User: The target is a pyridoxamine 5'-phosphate oxidase family protein from Ruminococcus sp. YH-rum2234: MKEVYEFLKNCGTFYLATEENGQPHVRPFGAVCEFEGKLYIVTNNQKKVYRQMLKNGKVEICGMNNGKWIRVEGTVKEDLRREARVAMMENNTAALSSMYSVDDNLMTVLYFEGGTATIYSFTEEPKVIKM

The starting design is a nanobody: DVQLVESGGGLVQPGGSLRLSCAASESIIELYTMAWYRQGPGEQRELVAVINLIDRTAYADSVKGRFTISRDNAKNMVYLLMSNLRPEDTAVYYCNRSRKSPWGQGTQVTVSS

Folding the sequences together gives this model.
């Protein structure tokens, strides 16, 4: 878990793929945190990506850094607890505080309930990490 | 723009119950996480309860176990069932989809003996 979090944090920007009616959709994401041993992402609950993840939580993340890349696949679920939003805000204050507050009913956090991360390079065998 | 109209407030004794209603002017509550907020005398507006698109709910610690948020998408209604009311629950109650959306007038709940 910590290795997956650190890889994504160091990417800065990573890309989240979702699905709607068989059609893939992808967009950049920039914030992650580790909370209660799980990987968390954040979005705005008025965006299409939020609806897509609530209707079908199967997603994939791709991020690239220093000639290596990660694919994280799994199922996400929304965490409605205030403490989860607080953890995300505290770990990403610079990126999030101008857009969100923890009680605005816009800031929304989701976590991976299990899943698999694979780190690739051009020179080594892929490293598989179960989440 | 969608209007949200709160109703169902009133004067109630400690330990009593009320059901608040939030009527939407259009069929939109199924698209958003809906929330109840409250603002007591001299206090800032506090997030009280939320219900997401798949009907999962969460509550502020101060009301957990006593309040229940629900919705009826067919009627464009959001509800807040308040039980075992305390004087500290006295506030104007607002329904909204986000803190950045326009606020309605709210509905006053007063808990007093």
């Amino acid at each position: 878990m910590k290795e997956v979090y650190e890889f994504l944090k160091n990417c800065g920007t990573f890309y989240l793929a979702t699905e709607e009616n068989g059609q893939p959709h992808v967009r950049p994401f920039g914030a992650v945190c580790e909370f209660e041993g799980k990987l968390y992402i954040v979005t705005n609950n008025q965006k299409k990506v939020y609806r897509q993840m609530l209707k079908n939580g199967k997603v994939e993340i791709c991020g690239m850094n220093n000639g290596k890349w990660i694919r994280v696949e799994g199922t996400v679920k929304e965490d409605l607890r205030r403490e989860a939003r607080v953890a995300m805000m505290e770990n990403n204050t610079a990126a999030l505080s101008s857009m969100y507050s923890v009680d605005d009913n816009l800031m929304t956090v989701l976590y991976f309930e299990g899943g698999t991360a694979t780190i690739y390079s051009f020179t080594e065998e892929p490293k598989v990490i179960k989440m | 723009d969608v209007q949200l109209v709160e109703s169902g407030g009133g004067l109630v004794q400690p330990g009593g119950s009320l059901r608040l209603s939030c009527a939407a002017s259009e069929s939109i509550i199924e698209l958003y996480t809906m929330a109840w907020y409250r603002q007591g005398p001299g206090e800032q507006r506090e997030l009280v309860a939320v219900i997401n698109l798949i009907d999962r709910t969460a509550y502020a610690d101060s009301v957990k176990g006593r309040f229940t948020i629900s919705r009826d998408n067919a009627k464009n209604m959001v509800y807040l069932l308040m039980s075992n009311l305390r004087p500290e629950d006295t506030a104007v109650y607002y329904c909204n989809r986000s803190r950045k959306s326009p606020w309605g007038q709210g509905t006053q709940v007063t808990v007093s003996s």

How does it sit?

Model: All structures and outcomes here are computed predictions, not measurements. Numbering runs sequentially along each chain.

The binder's CDR1 meets target Gln46, Tyr50 and Asn105, while CDR2 lies against Tyr50, Arg51, Leu54, Glu78 and Leu80. CDR3 follows the target loop from Asp104 to Leu106, and framework residues Tyr37 and Leu47 reach target Asp103.

User: Binder Ser101 grazes target Gln46. What does S101R do?

Model: Predicted affinity is about the same. The arginine finds no lasting partner, and the starting design remains the incumbent.

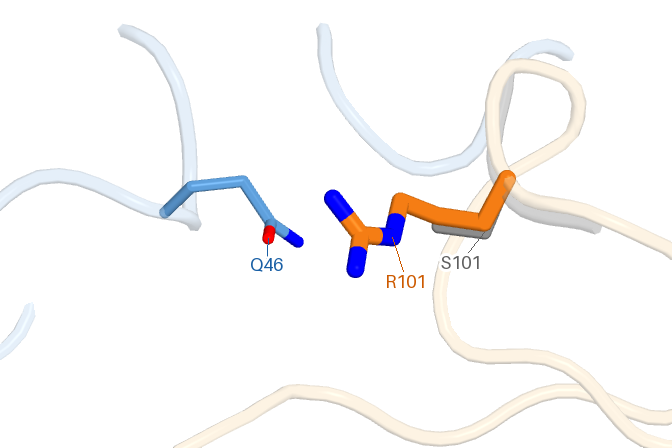
S101R beside target Gln46, with the old side chain gray, the new one orange and target residues blue. Throughout, dashed lines are the polar contacts of just the one model drawn; the text counts only contacts that most of the models share.

User: And L31N, where the leucine brushes target Arg51?

Model: Again, predicted affinity hardly moves, and the swap is dropped. Asparagine brushes Arg51 too, so this marginal contact seems indifferent to polarity.

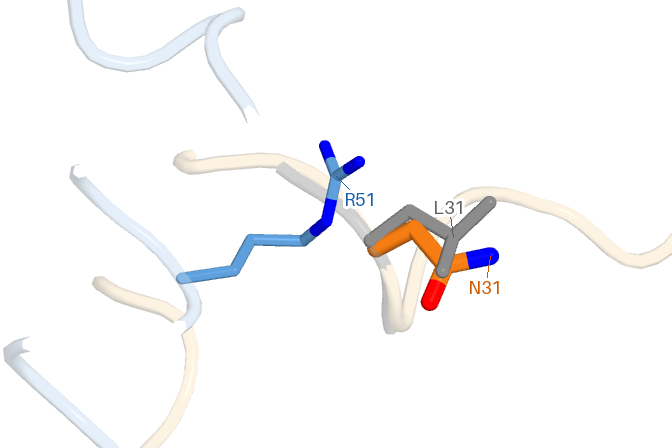
L31N near target Arg51.

User: What about N52K, T57W and R99Q together? Asn52 touches target Leu54 and hydrogen-bonds to Glu78, Thr57 skims Leu80, and Arg99 lies against Asp104, bonded backbone to backbone.

Model: Predicted affinity is far lower, with no reliable pose. The larger CDR2 side chains may crowd the interface, but no swap is isolated.

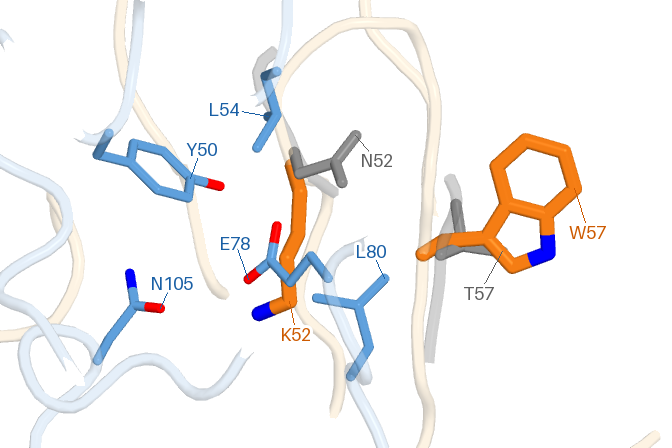
N52K and T57W laid onto the incumbent's pose, near target Leu54, Glu78 and Leu80.

User: Suppose L31I, N52Q and S101G, changing the residues that meet target Arg51, Glu78 and Gln46?

Model: This candidate also has far lower predicted affinity and no dependable placement. Both rejected combinations lengthen residue 52, hinting that asparagine's short reach suits Glu78.

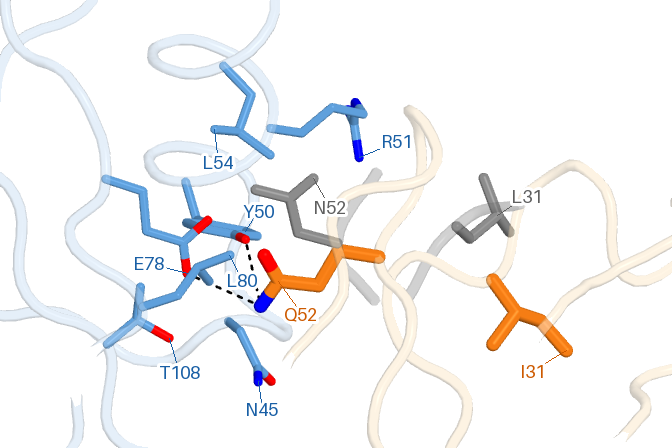
N52Q and L31I near target Arg51, Leu54 and Glu78.

User: Ser98 rests against target Leu106. How does S98G fare?

Model: Predicted affinity is higher, making this the incumbent. Glycine only grazes Gln46 and residues 104 to 106 of the target, but hydrogen bonds rearrange around it. Binder Tyr37 and Asn96 gain bonds to Asn105, and Arg97's backbone switches from Asn105 to Gln46. Binder Arg56 and Lys100 lose their bonds to the backbones of Glu78 and Met99. Glycine's small size and flexibility probably let CDR3 settle better.

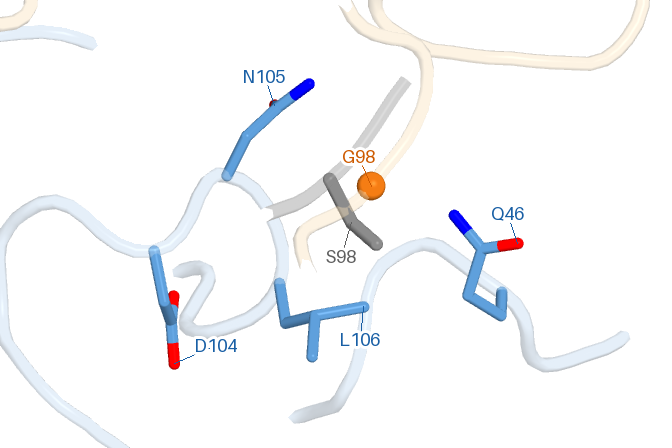
S98G among target Gln46, Asp104, Asn105 and Leu106.

User: Now A35D, V50I, R56K and T57Y? Ala35 sits against target Asn105, and the others lightly touch Leu80.

Model: Predicted affinity is much lower, and the pose is uncertain. Burying a charge beside Asn105 could be costly, as could added bulk near Leu80.

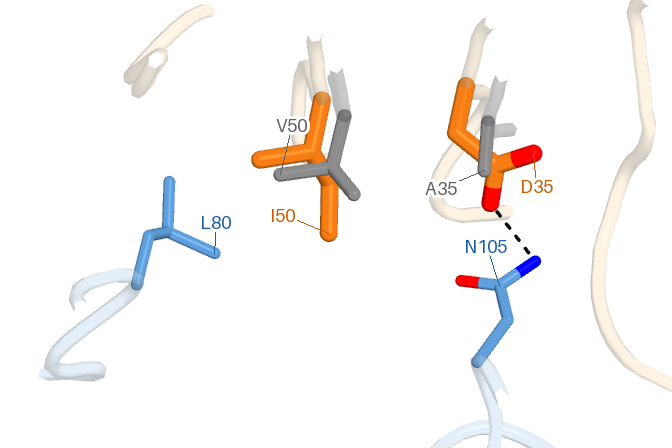
A35D and V50I near target Leu80 and Asn105.

User: What about R56S alone, given that arginine's faint contact with target Leu80?

Model: The incumbent stays, with predicted affinity essentially unchanged. Serine makes the same faint contact, suggesting that the long, charged side chain contributes little.

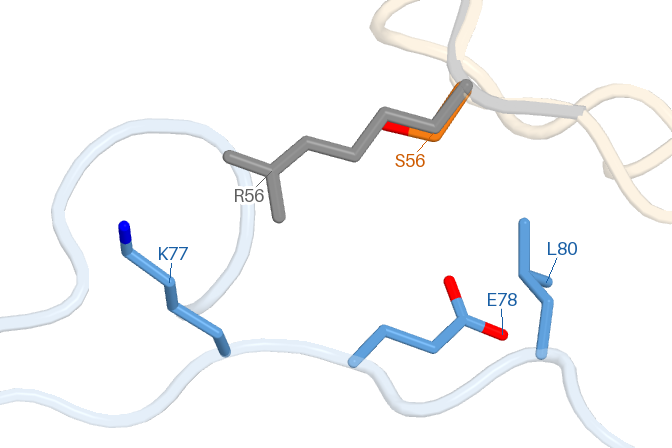
R56S near target Lys77, Glu78 and Leu80.

User: Consider L31D, I54R and R99S. Leu31 brushes target Arg51, Ile54 meets target Leu54, and Arg99 now touches Leu106 and bonds to Met99's backbone.

Model: The candidate has higher predicted affinity and takes over. Asp31 lies against Arg51 and forms a salt bridge with target Lys55, while Arg54 keeps the leucine contact. Ser99 nestles against Asp104, hydrogen-bonding to its backbone through both main chain and side chain, and binder Lys100 reaches Leu106. Charge pairing and a closer CDR3 fit may both help.

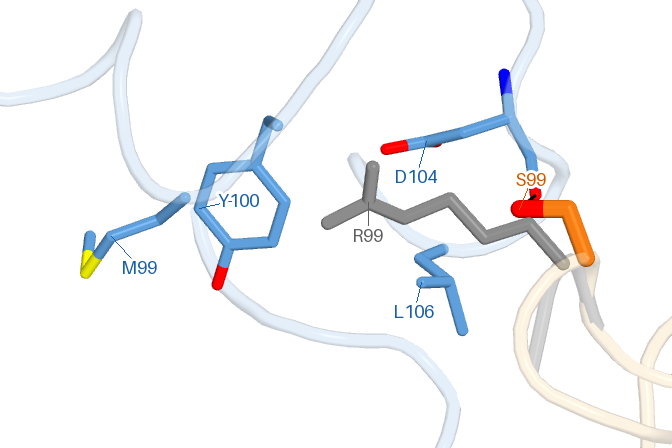
R99S near target Met99, Asp104 and Leu106.

User: And M34R, R54Q and G98K? Met34 skims target Asn105, Arg54 touches Leu54, and Gly98 grazes Gln46 and the Asn105 loop.

Model: Far lower predicted affinity, without a trustworthy pose. Residue 34 usually points into a nanobody's core, where arginine fits poorly, and lysine may crowd position 98.

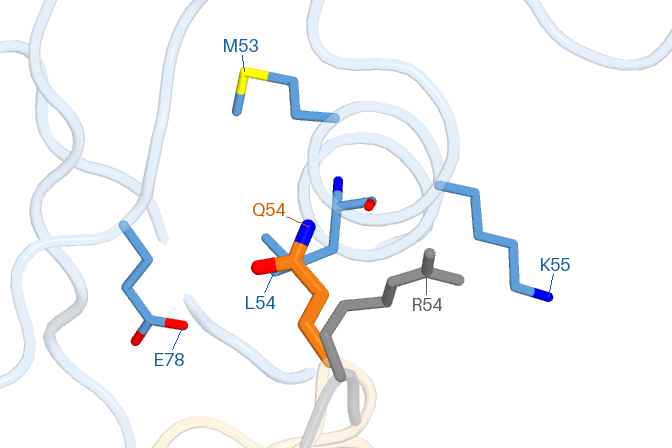
R54Q laid onto the incumbent's pose, near target Leu54, Lys55 and Glu78.

User: What of D31L, R54V, R56E and S101R? Asp31 engages target Arg51 and Lys55, Arg54 meets Leu54, Arg56 brushes Glu78 and Leu80, and Ser101 has no stable partner.

Model: Predicted affinity is higher, and all these swaps carry forward. Leu31 keeps the Arg51 contact without the salt bridge, Val54 covers Leu54, and Glu56 remains peripheral. Arg101 hydrogen-bonds to Gln46, and binder Lys100 regains Met99's backbone. S101R made no difference earlier, so the remodelled CDR3 may be what brings Gln46 within reach, though the gain belongs to the group.

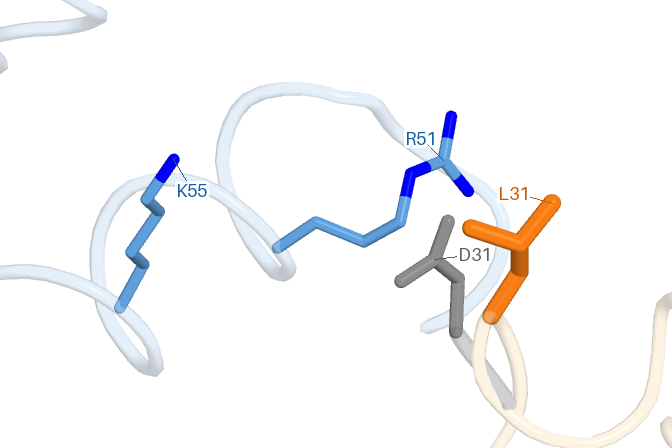
D31L near target Arg51 and Lys55.

User: How about L31I, Y32F and K100L? Leu31 rests on target Arg51, Tyr32 on Gln46, and Lys100 touches Leu106 while bonding to Met99.

Model: Predicted affinity is lower, so the incumbent holds. The nonpolar contacts survive, but leucine cannot replace lysine's hydrogen bond, a plausible cause of the drop.

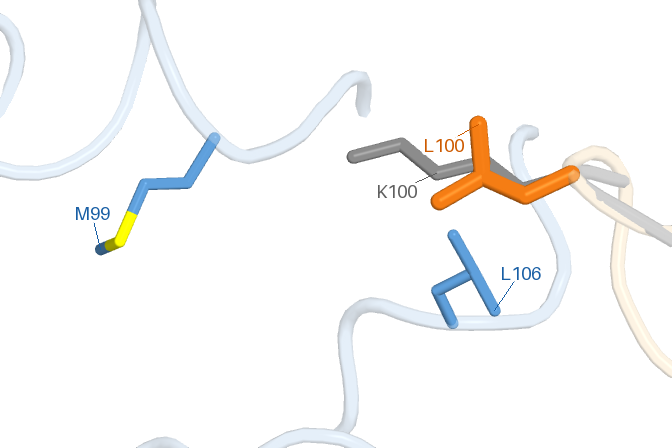
K100L near target Met99 and Leu106.

User: And T33R, G98E and S99R? Thr33 bonds to target Tyr50 and Asn105, Gly98 skims Gln46 and the Asn105 loop, and Ser99 grips Asp104.

Model: Here predicted affinity is far lower. Arg33 gains a salt bridge with target Glu78 and bonds to Asn105, Met107 and Thr108, but abandons Tyr50 and approaches positively charged Arg85. Glu98 bonds to Gln46, displacing binder Arg97's link, and Arg99 lacks serine's extra bond to Asp104. Binder Leu31 and Tyr37 also lose contacts with Arg51 and Asn105. The new bonds apparently cannot offset repulsion and a disturbed fit.

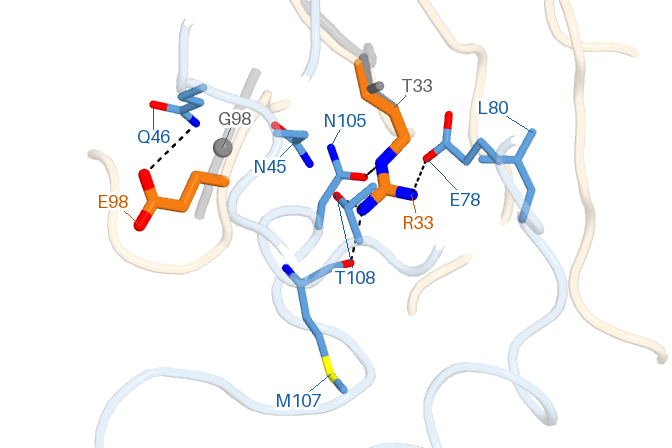
T33R and G98E near target Gln46, Glu78, Asn105 and Thr108.

User: What happens with N52G, N96T and G98S? Asn52 bonds to target Glu78 and touches Leu80, while Asn96 and Gly98 graze Asn105.

Model: The result is much lower predicted affinity. Gly52 holds nothing, and Thr96 still grazes Asn105. Ser98 bonds to Asp104's backbone, but Ser99 loses its extra bond there, Arg97 shifts to Asn105, and Val54 leaves target Leu54. Losing the Glu78 anchor probably compounds the CDR3 shift.

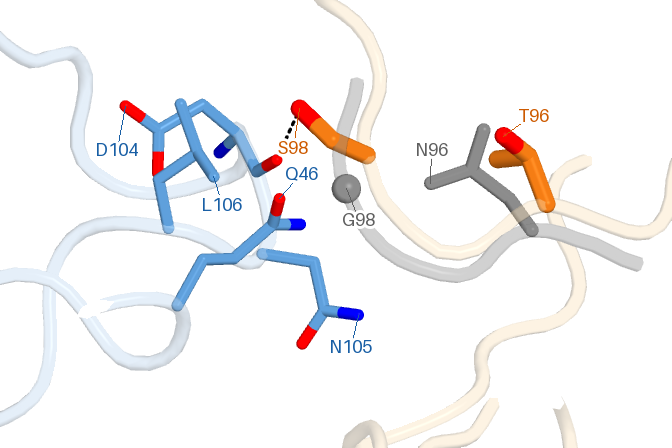
G98S and N96T near target Gln46, Asp104, Asn105 and Leu106.

User: Take A35P, L53E, S99A and R101H. The old residues meet, in order, target Asn105, Tyr50 with Arg51, Asp104, and Gln46.

Model: Predicted affinity is far lower, and no convincing pose emerges. Proline may distort its strand, glutamate replaces a hydrophobic contact, and alanine lacks serine's hydroxyl. Their effects cannot be separated.

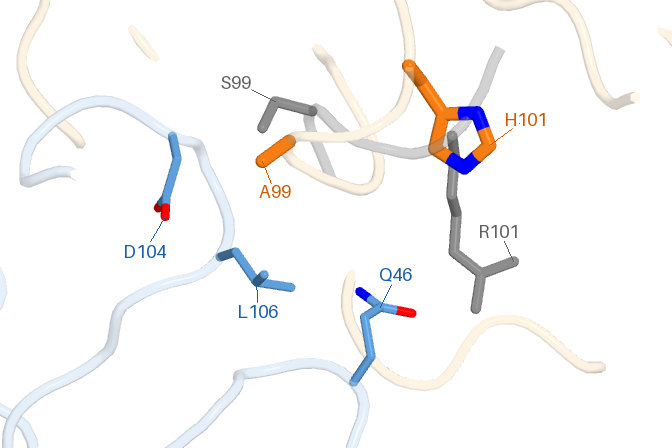
S99A and R101H near target Gln46, Asp104 and Leu106.

User: What does R101Q do alone, with Arg101 bonded to target Gln46?

Model: It gives lower predicted affinity. Glutamine makes no sustained contact, and binder Lys100 loses Met99, although Asn96 gains a bond to Asn105. In this version of CDR3, arginine's reach seems to matter.

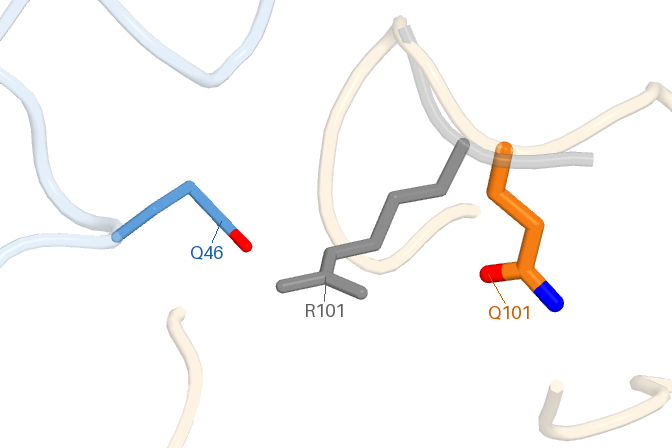
R101Q beside target Gln46.

User: And V54I, G98S and K100N? Val54 touches target Leu54, Gly98 skims Gln46 and the Asn105 loop, and Lys100 holds Met99 and Leu106.

Model: Predicted affinity is lower. Ile54 keeps its contact, but Asn100 loses Met99 and hardly reaches Leu106. Ser98 takes Gln46 from Arg97, Ser99 loses its extra bond, and Leu31 slips off Arg51. Both the shortening at 100 and the returning side chain at 98 may contribute.

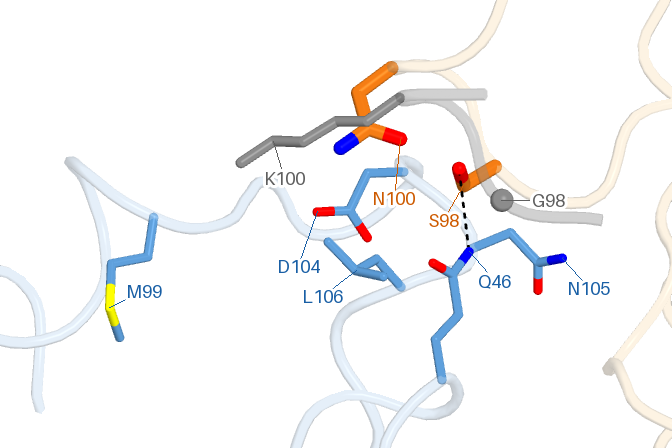
G98S and K100N near target Gln46, Met99 and Leu106.

User: Which design is best overall, and what does this target want?

Model: The incumbent, which differs from the start by I54V, R56E, S98G, R99S and S101R. Its predicted affinity is far higher, and its modelled interface is confident: DVQLVESGGGLVQPGGSLRLSCAASESIIELYTMAWYRQGPGEQRELVAVINLVDETAYADSVKGRFTISRDNAKNMVYLLMSNLRPEDTAVYYCNRGSKRPWGQGTQVTVSS

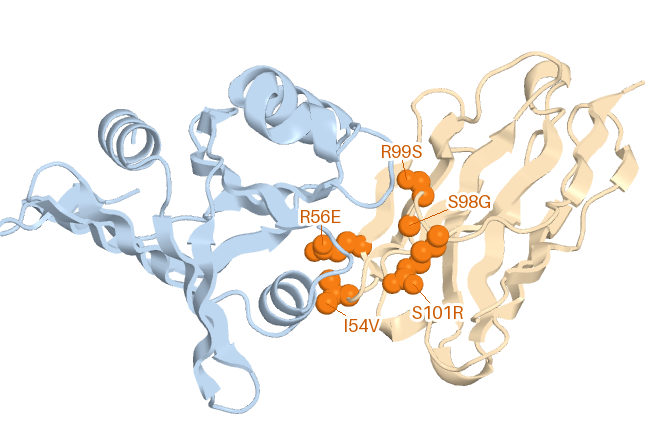
The final complex, with the target pale blue, the binder pale orange and side chains changed from the start as orange spheres.

The predictions favor a CDR3 fitted closely to the target's loops: glycine at 98, a small hydroxyl at 99 for Asp104, lysine at 100 for Met99 and Leu106, and arginine at 101 for Gln46. Only the choices at 98 and 101 have support from single swaps.

Elsewhere they favor keeping compact, polar Thr33 and Asn52 for target Tyr50 and Glu78, small Ala35 and hydrogen-bonding Tyr37 for Asn105, and hydrophobic Leu53 against Tyr50 and Arg51. Binder positions 31, 54 and 56 appear more tolerant. The changes to avoid, judging mostly from combined swaps, are a side chain at 98, bulk or charge at 33 to 35, resizing 52, and shortening 100 or 101.